A minibinder against a bacterial response regulator

The starting design was a 71-residue minibinder that laid its third strand alongside a strand of the target, a response regulator transcription factor from the Terrabacteria group. Its second helix rested against a target helix nearby. All structures and outcomes described here came from computation, and none from experiment.

Target sequence: MVGRRSSHRPHLLIVGDDPDLAGFLAEGLLLAGFWTSTVASPFQALEVFRLRSFDLVLLDAGLGGFGAIELLRRLRGRSDRAATGVRRTDIPILLVLAEPGEVEAEVAATAGADGLLAAPLELDEIAPRIFAVIDGWRAAHPDRRWANEAALSPDHPSPTP

Starting design: MTLEELLEAARRLKIEVKEKGGFYVVILTDRDGRWTFYFESEDEAERFARALKRMIAERFREALEELEEER

Predicted complex (target, then binder):
Amino acid sequence: MVGRRSSHRPHLLIVGDDPDLAGFLAEGLLLAGFWTSTVASPFQALEVFRLRSFDLVLLDAGLGGFGAIELLRRLRGRSDRAATGVRRTDIPILLVLAEPGEVEAEVAATAGADGLLAAPLELDEIAPRIFAVIDGWRAAHPDRRWANEAALSPDHPSPTP
Amino acid sequence: MTLEELLEAARRLKIEVKEKGGFYVVILTDRDGRWTFYFESEDEAERFARALKRMIAERFREALEELEEER
């Protein structure tokens, strides 16, 4: 199988408070052809979008704080608890499940997830899937700049959804 | 949140920029864990670290203003 390498190295945001899982994903996917960033709470995840853009989010379904599904709703502008349905991002979001059924697929999709990744997490399998999700999304959004390109202008704020 | 808690939170925050394996990593350590961000160049990492410091400073200013407004 030929590995997928674009001329742009996609930026991933990994949201999770399990340091072993977050570290495994961050370093493994960095070596697999992505740039990676991690945050450890849903509050940090909301704040980091003020600082930069990403090409895809990996969201640990076991996230503490107000939880992964509520974070997903807030990122998509579908939360009843956040101020006036303002969406933070339209990029792909994949939930990472520690076991099948940790989150029901219908609940995830309704909250705005684009897919699920369930353990066991094999980098050789999940990296191509992440590339494919990004490629499919970008085919539907041909004018969208890569996250790295969006960060090139000094004083210009990063694009937001 | 009390003023003492706000000041303790400020003291515990650390922001570092490190070179690691040909990449540059910005690391923010707070009470709840670590934020990490990988960059291709030192210039990108330093710009991000400055932006992160500004965001944190604004958060502390907002929190302090709220404490001053309490009755």

The binder's Thr36 and Tyr38 paired through the backbone with target Thr38 and Thr36, respectively, while its Phe48, Leu52 and Met55 gathered around target Leu51. Below, residues belong to the binder unless marked as the target's.

The first trial put valine in place of Trp35, which packed on target Val39, Gln44 and Val48, and glutamate in place of Thr36, which hydrogen-bonded to target Thr38. Predicted affinity decreased sharply, and no reliable pose emerged. Either change could have unsettled the paired strand.

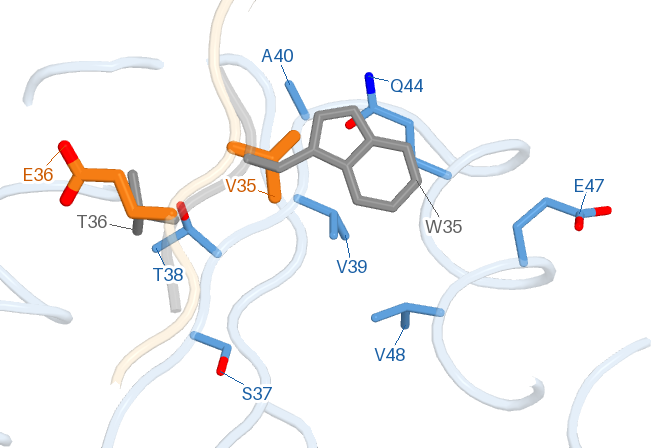
Valine at 35 and glutamate at 36, laid onto the earlier pose near target Thr38, Val39 and Gln44, with old side chains gray, new ones orange and target residues blue. Dashes in these pictures mark polar contacts in a single prediction; the discussion ignores those that don't recur across predictions.

The second trial placed methionine in place of Trp35, again with glutamate in place of Thr36, disturbing the same contacts. This was a far poorer predicted binder than the start, also without a dependable pose. Suspicion fell on the shared glutamate, though it had not been isolated.

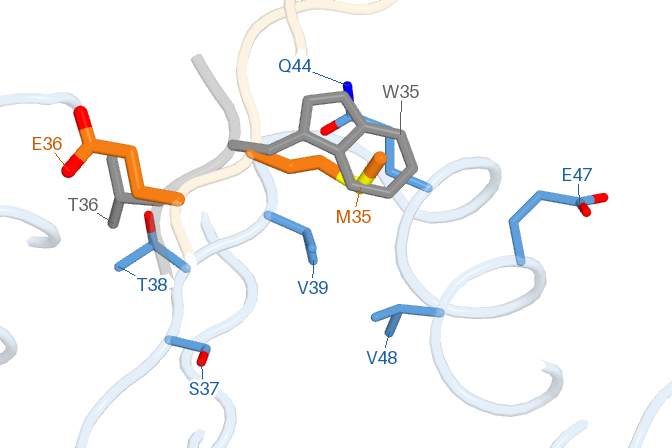
Methionine at 35 and glutamate at 36, with target Thr38, Val39 and Gln44.

The third trial used only methionine in place of Trp35, the residue against target Val39, Gln44 and Val48. Predicted affinity increased, making this the running best. Methionine kept the packing on target Val39 and Gln44, while Asp32 gained a hydrogen bond to target Ser41 and Gly33 one to target Gln44. The slimmer side chain probably let the neighboring turn settle closer. By comparison, Glu36 had been responsible for the second trial's loss.

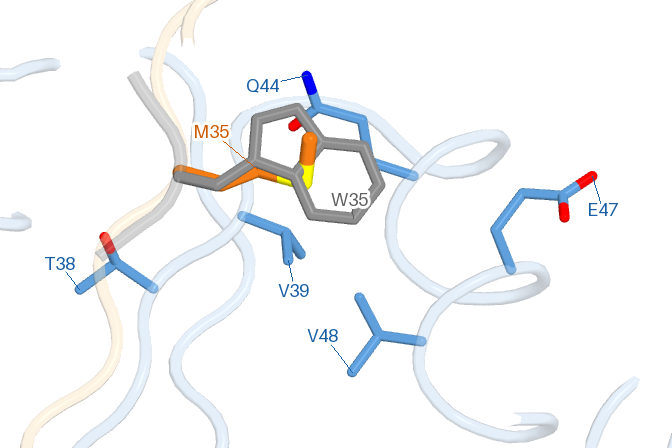
Methionine at 35 beside target Val39, Gln44 and Val48.

Next came arginine in place of Tyr38, which lay on target Leu30, and tyrosine in place of Ile56, which had no steady contact. The pair was predicted to bind more tightly and was carried forward. Arg38 still packed on target Leu30, hydrogen-bonded to the backbone of target Thr36, and formed a salt bridge with target Glu27, which Lys20 gave up. Tyr56 stayed off the interface, so arginine was the likelier contributor, though this was not tested separately.

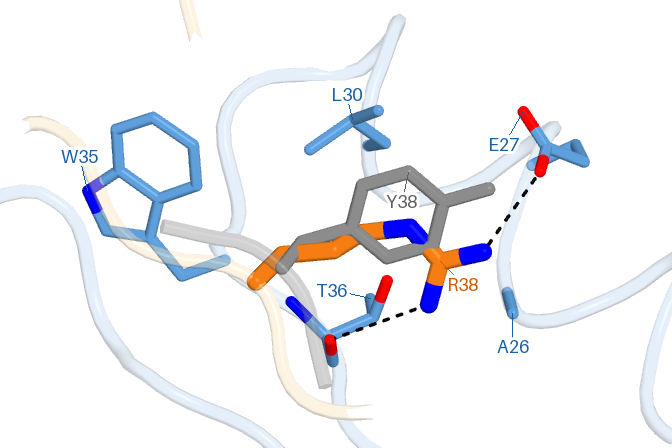
Arginine at 38 among target Glu27, Leu30 and Thr36.

The fifth trial combined arginine in place of Asp32, which touched target Ser41 and Gln44, with glutamate in place of Thr36, opposite target Thr38. Predicted affinity was lower than for the running best. Arg32 lay on target Phe43 without the bond to target Ser41, and Glu36 kept only the backbone pairing. Both losses may have mattered.

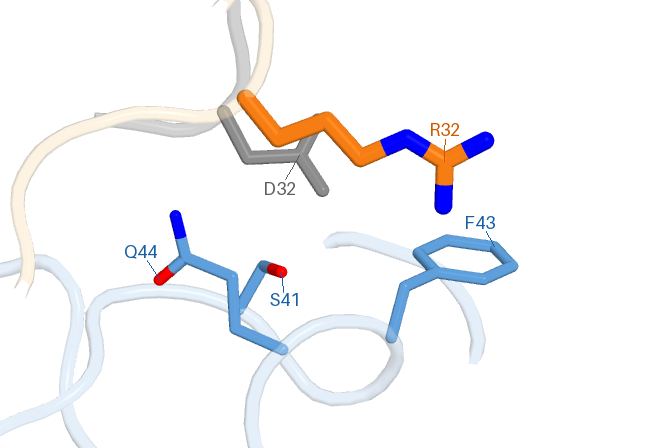
Arginine at 32 with target Ser41, Phe43 and Gln44.

The sixth trial had glutamate in place of Asp32, the partner of target Ser41, and isoleucine in place of Phe39, which grazed target Trp35 and Arg52. It was predicted to bind more weakly. Glu32 preserved the bond to target Ser41, but Thr36 and Arg38 lost hydrogen bonds to the target strand, suggesting that the pairing had shifted.

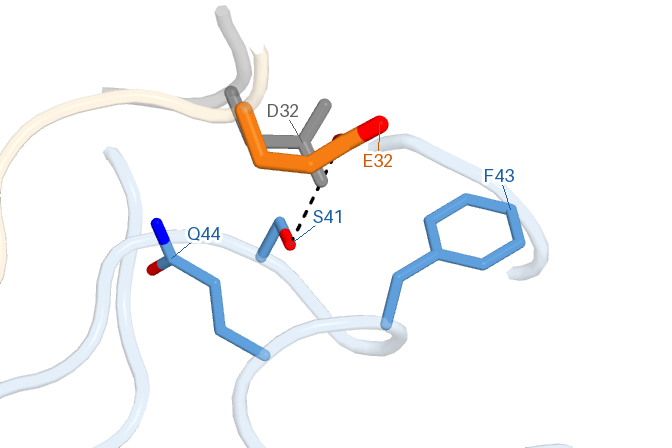
Glutamate at 32 with target Ser41, Phe43 and Gln44.

On the second helix, the seventh trial introduced glutamate in place of Arg54, which had no lasting contact, and methionine in place of Arg59, by then only brushing target Glu47. The result was a better predicted binder and the new running best. Met59 packed on target Glu47, and Phe39 reached target His11. Shedding positive charge near target Arg50 may have helped, but the contacts did not settle the cause.

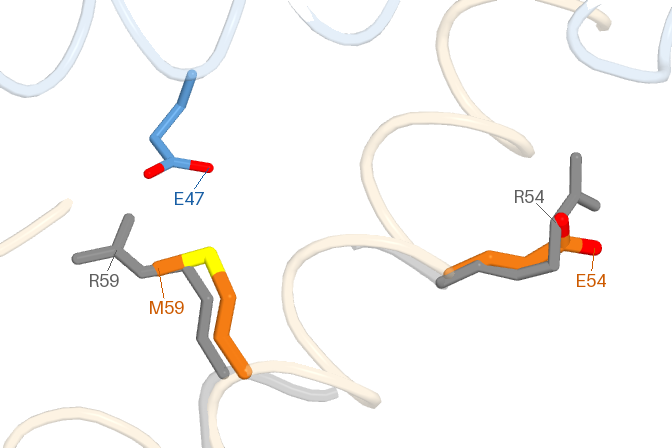
Methionine at 59 and glutamate at 54, with target Glu47.

The eighth trial joined glutamate in place of Thr36, paired with target Thr38, to histidine in place of Phe37, which packed on target Ser37, Val39 and Val48. Predicted affinity fell steeply. His37 hydrogen-bonded to target Ser37 but left target Val39. A polar ring probably suited this greasy patch poorly, although the glutamate may have shared the blame.

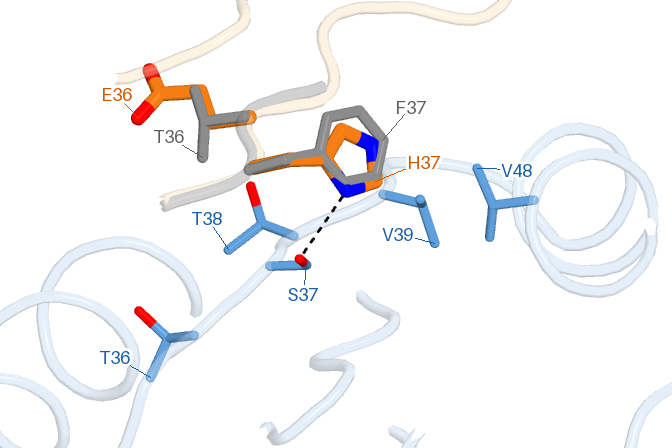
Histidine at 37 and glutamate at 36, with target Ser37, Thr38, Val39 and Val48.

The ninth trial tested glycine in place of Arg38, which packed on target Leu30 and Thr36. This variant was predicted to bind far more weakly. The backbone pairing survived, but the side-chain contacts vanished. The position evidently needed a substantial side chain, and glycine's flexibility may also have loosened the strand.

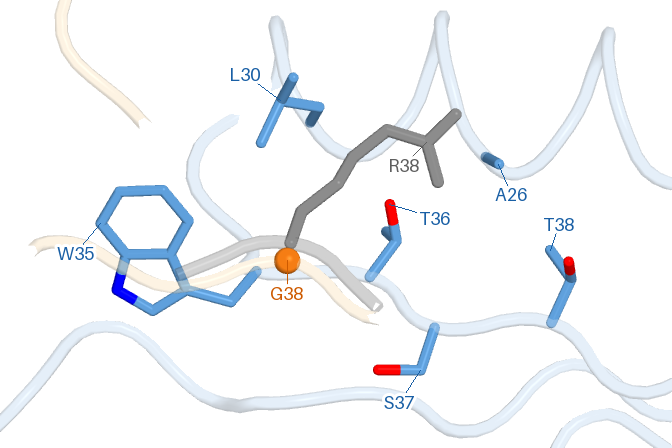
Glycine at 38 near target Leu30, Trp35 and Thr36.

The tenth trial brought glutamine in place of Glu40, which lay on target Trp35, and alanine in place of Arg47, which hydrogen-bonded to the backbone of target Leu152. Predicted affinity was essentially unchanged, and neither change was kept. Gln40 packed as before and Ala47 lost contact, so the negative charge and the peripheral bond both seemed dispensable.

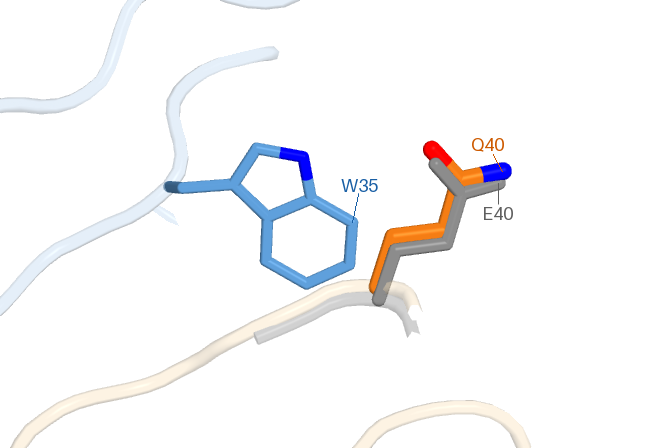
Glutamine at 40 beside target Trp35.

In the eleventh trial, serine in place of Asp30, a hydrogen-bond partner of target Gln44, accompanied glutamate in place of Thr36, across from target Thr38. Predicted affinity decreased. Glu36 held the backbone pairing, but Ser30 scarcely reached target Gln44, perhaps being too short to keep the bond.

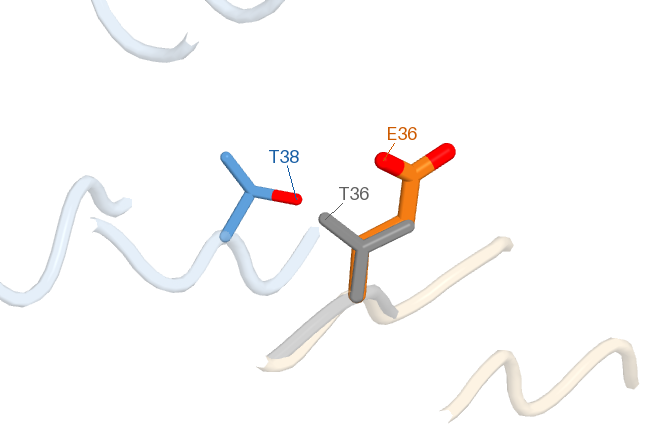
Glutamate at 36 opposite target Thr38.

The twelfth trial set lysine in place of Glu40, on target Trp35, and phenylalanine in place of Met55, on target Glu47 and Leu51. Predicted affinity was much lower. Both kept their packing, and Phe55 added target Arg50, but Phe37 left target Val39 and Asp30 came close to the like-charged target Glu47. The bulky ring may have displaced the binder, though lysine could not be excluded.

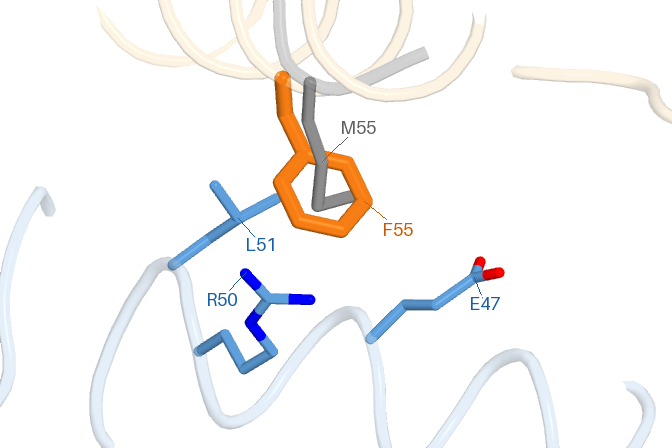
Phenylalanine at 55 with target Glu47, Arg50 and Leu51.

The thirteenth trial made three changes: valine in place of Leu28 and asparagine in place of Thr29, neither in steady contact, and glutamate in place of Thr36, paired with target Thr38. Predicted affinity was higher, and all three entered the running best. Glu36 kept the pairing and added a backbone hydrogen bond to target Thr38, while Val28 and Asn29 made no steady contact. That bond had also appeared in the eighth trial, so it explained little by itself. The changes in the adjacent strand may have accommodated the glutamate.

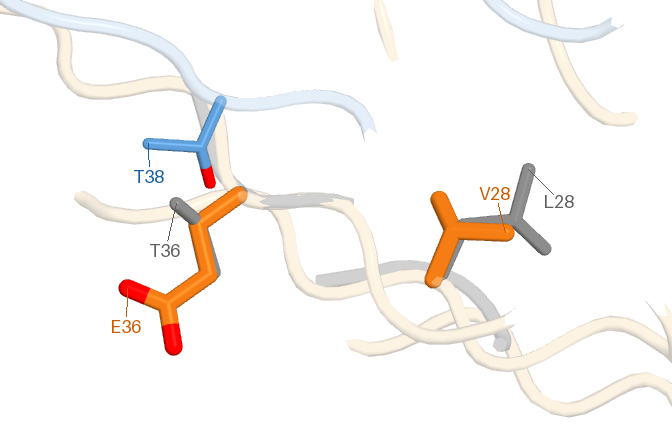
Glutamate at 36 and valine at 28, with target Thr38.

The fourteenth trial used glutamate in place of Asp30, serine in place of Asp32 and glutamate in place of Phe48. The aspartates had bonded to target Gln44 and Ser41, and the ring had packed on target Leu51 and Arg52. A much poorer predicted binder resulted, with no trustworthy pose. A charge against target Leu51 was one plausible cause, and disruption around the turn another.

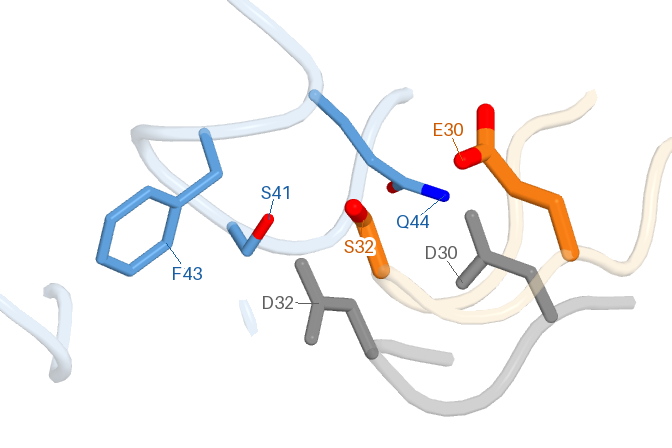
Serine at 32 and glutamate at 30, with target Ser41, Phe43 and Gln44.

The fifteenth trial put leucine in place of Phe23, Phe39 and Glu44. Phe23 had covered target Leu30 and Trp35, Phe39 target His11, and Glu44 target Leu152. The design was predicted to bind more weakly. Leu23 lost target Leu30, Leu39 made only glancing contacts, and Leu44 moved to target Ala151. Leucine probably covered these surfaces less well than the rings had.

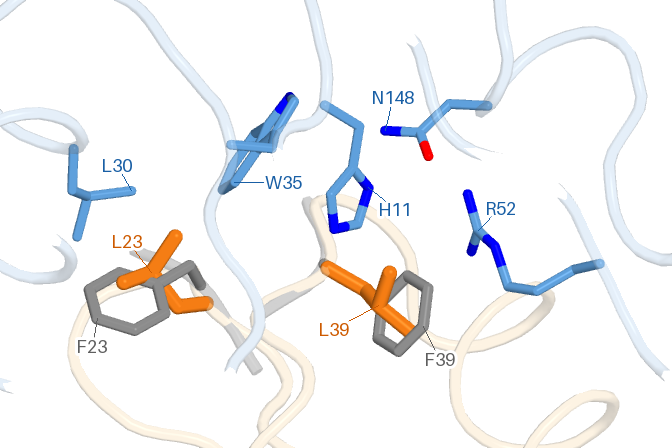
Leucines at 23 and 39, with target His11, Leu30 and Trp35.

The sixteenth trial paired histidine in place of Phe39, on target His11, with glutamate in place of Leu52, on target Leu51. Predicted affinity decreased greatly, and the binder could not be placed reliably. Putting polar groups into these packing positions may have damaged the interface, the binder's own core, or both.

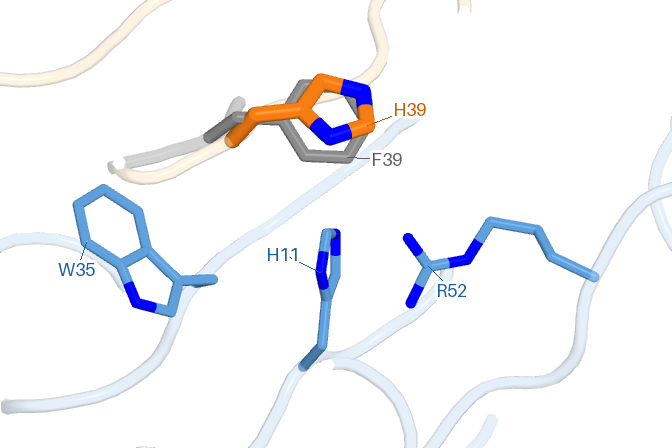
Histidine at 39, laid onto the earlier pose near target His11, Trp35 and Arg52.

The seventeenth trial tested tyrosine in place of Phe37, which sat on target Ser37, Val39 and Val48. Predicted affinity was far lower, with no convincing pose. Only a hydroxyl had been added, which suggested a snug site intolerant of polar groups, consistent with the histidine result.

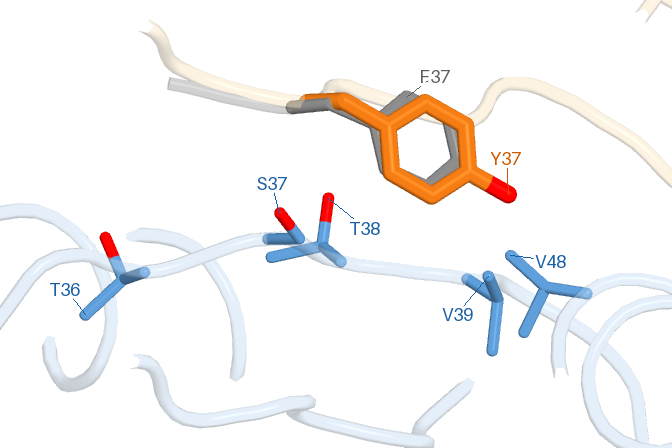
Tyrosine at 37 with target Ser37, Val39 and Val48.

The best design overall came from the thirteenth trial. It carried Val28, Asn29, Met35, Glu36, Arg38, Glu54, Tyr56 and Met59, had a confidently modelled interface, and was predicted to bind far more tightly than the start.

Final design: MTLEELLEAARRLKIEVKEKGGFYVVIVNDRDGRMEFRFESEDEAERFARALKEMYAEMFREALEELEEER

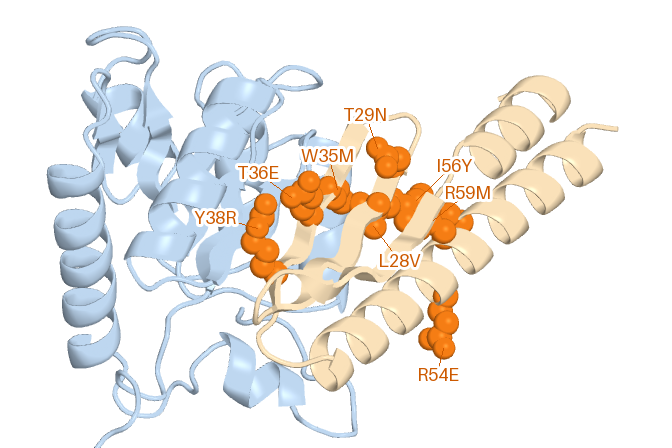
The final complex, with the target pale blue, the binder pale orange and the changed side chains as orange spheres.

The predictions favored a binder strand paired with target Thr36 and Thr38, carrying methionine rather than tryptophan at 35, phenylalanine at 37 over target Val39 and Val48, and a long side chain such as arginine at 38 across target Leu30. Less certainly, since these changes came in combination, they favored aspartates at 30 and 32 for target Gln44 and Ser41, phenylalanines at 23 and 39, and nonpolar Phe48, Leu52 and Met55 around target Leu51. They argued against polar rings at 37, glycine at 38 and, more tentatively, charges or added bulk near target Leu51. Glutamate at 36 belonged to an improved prediction only alongside Val28 and Asn29.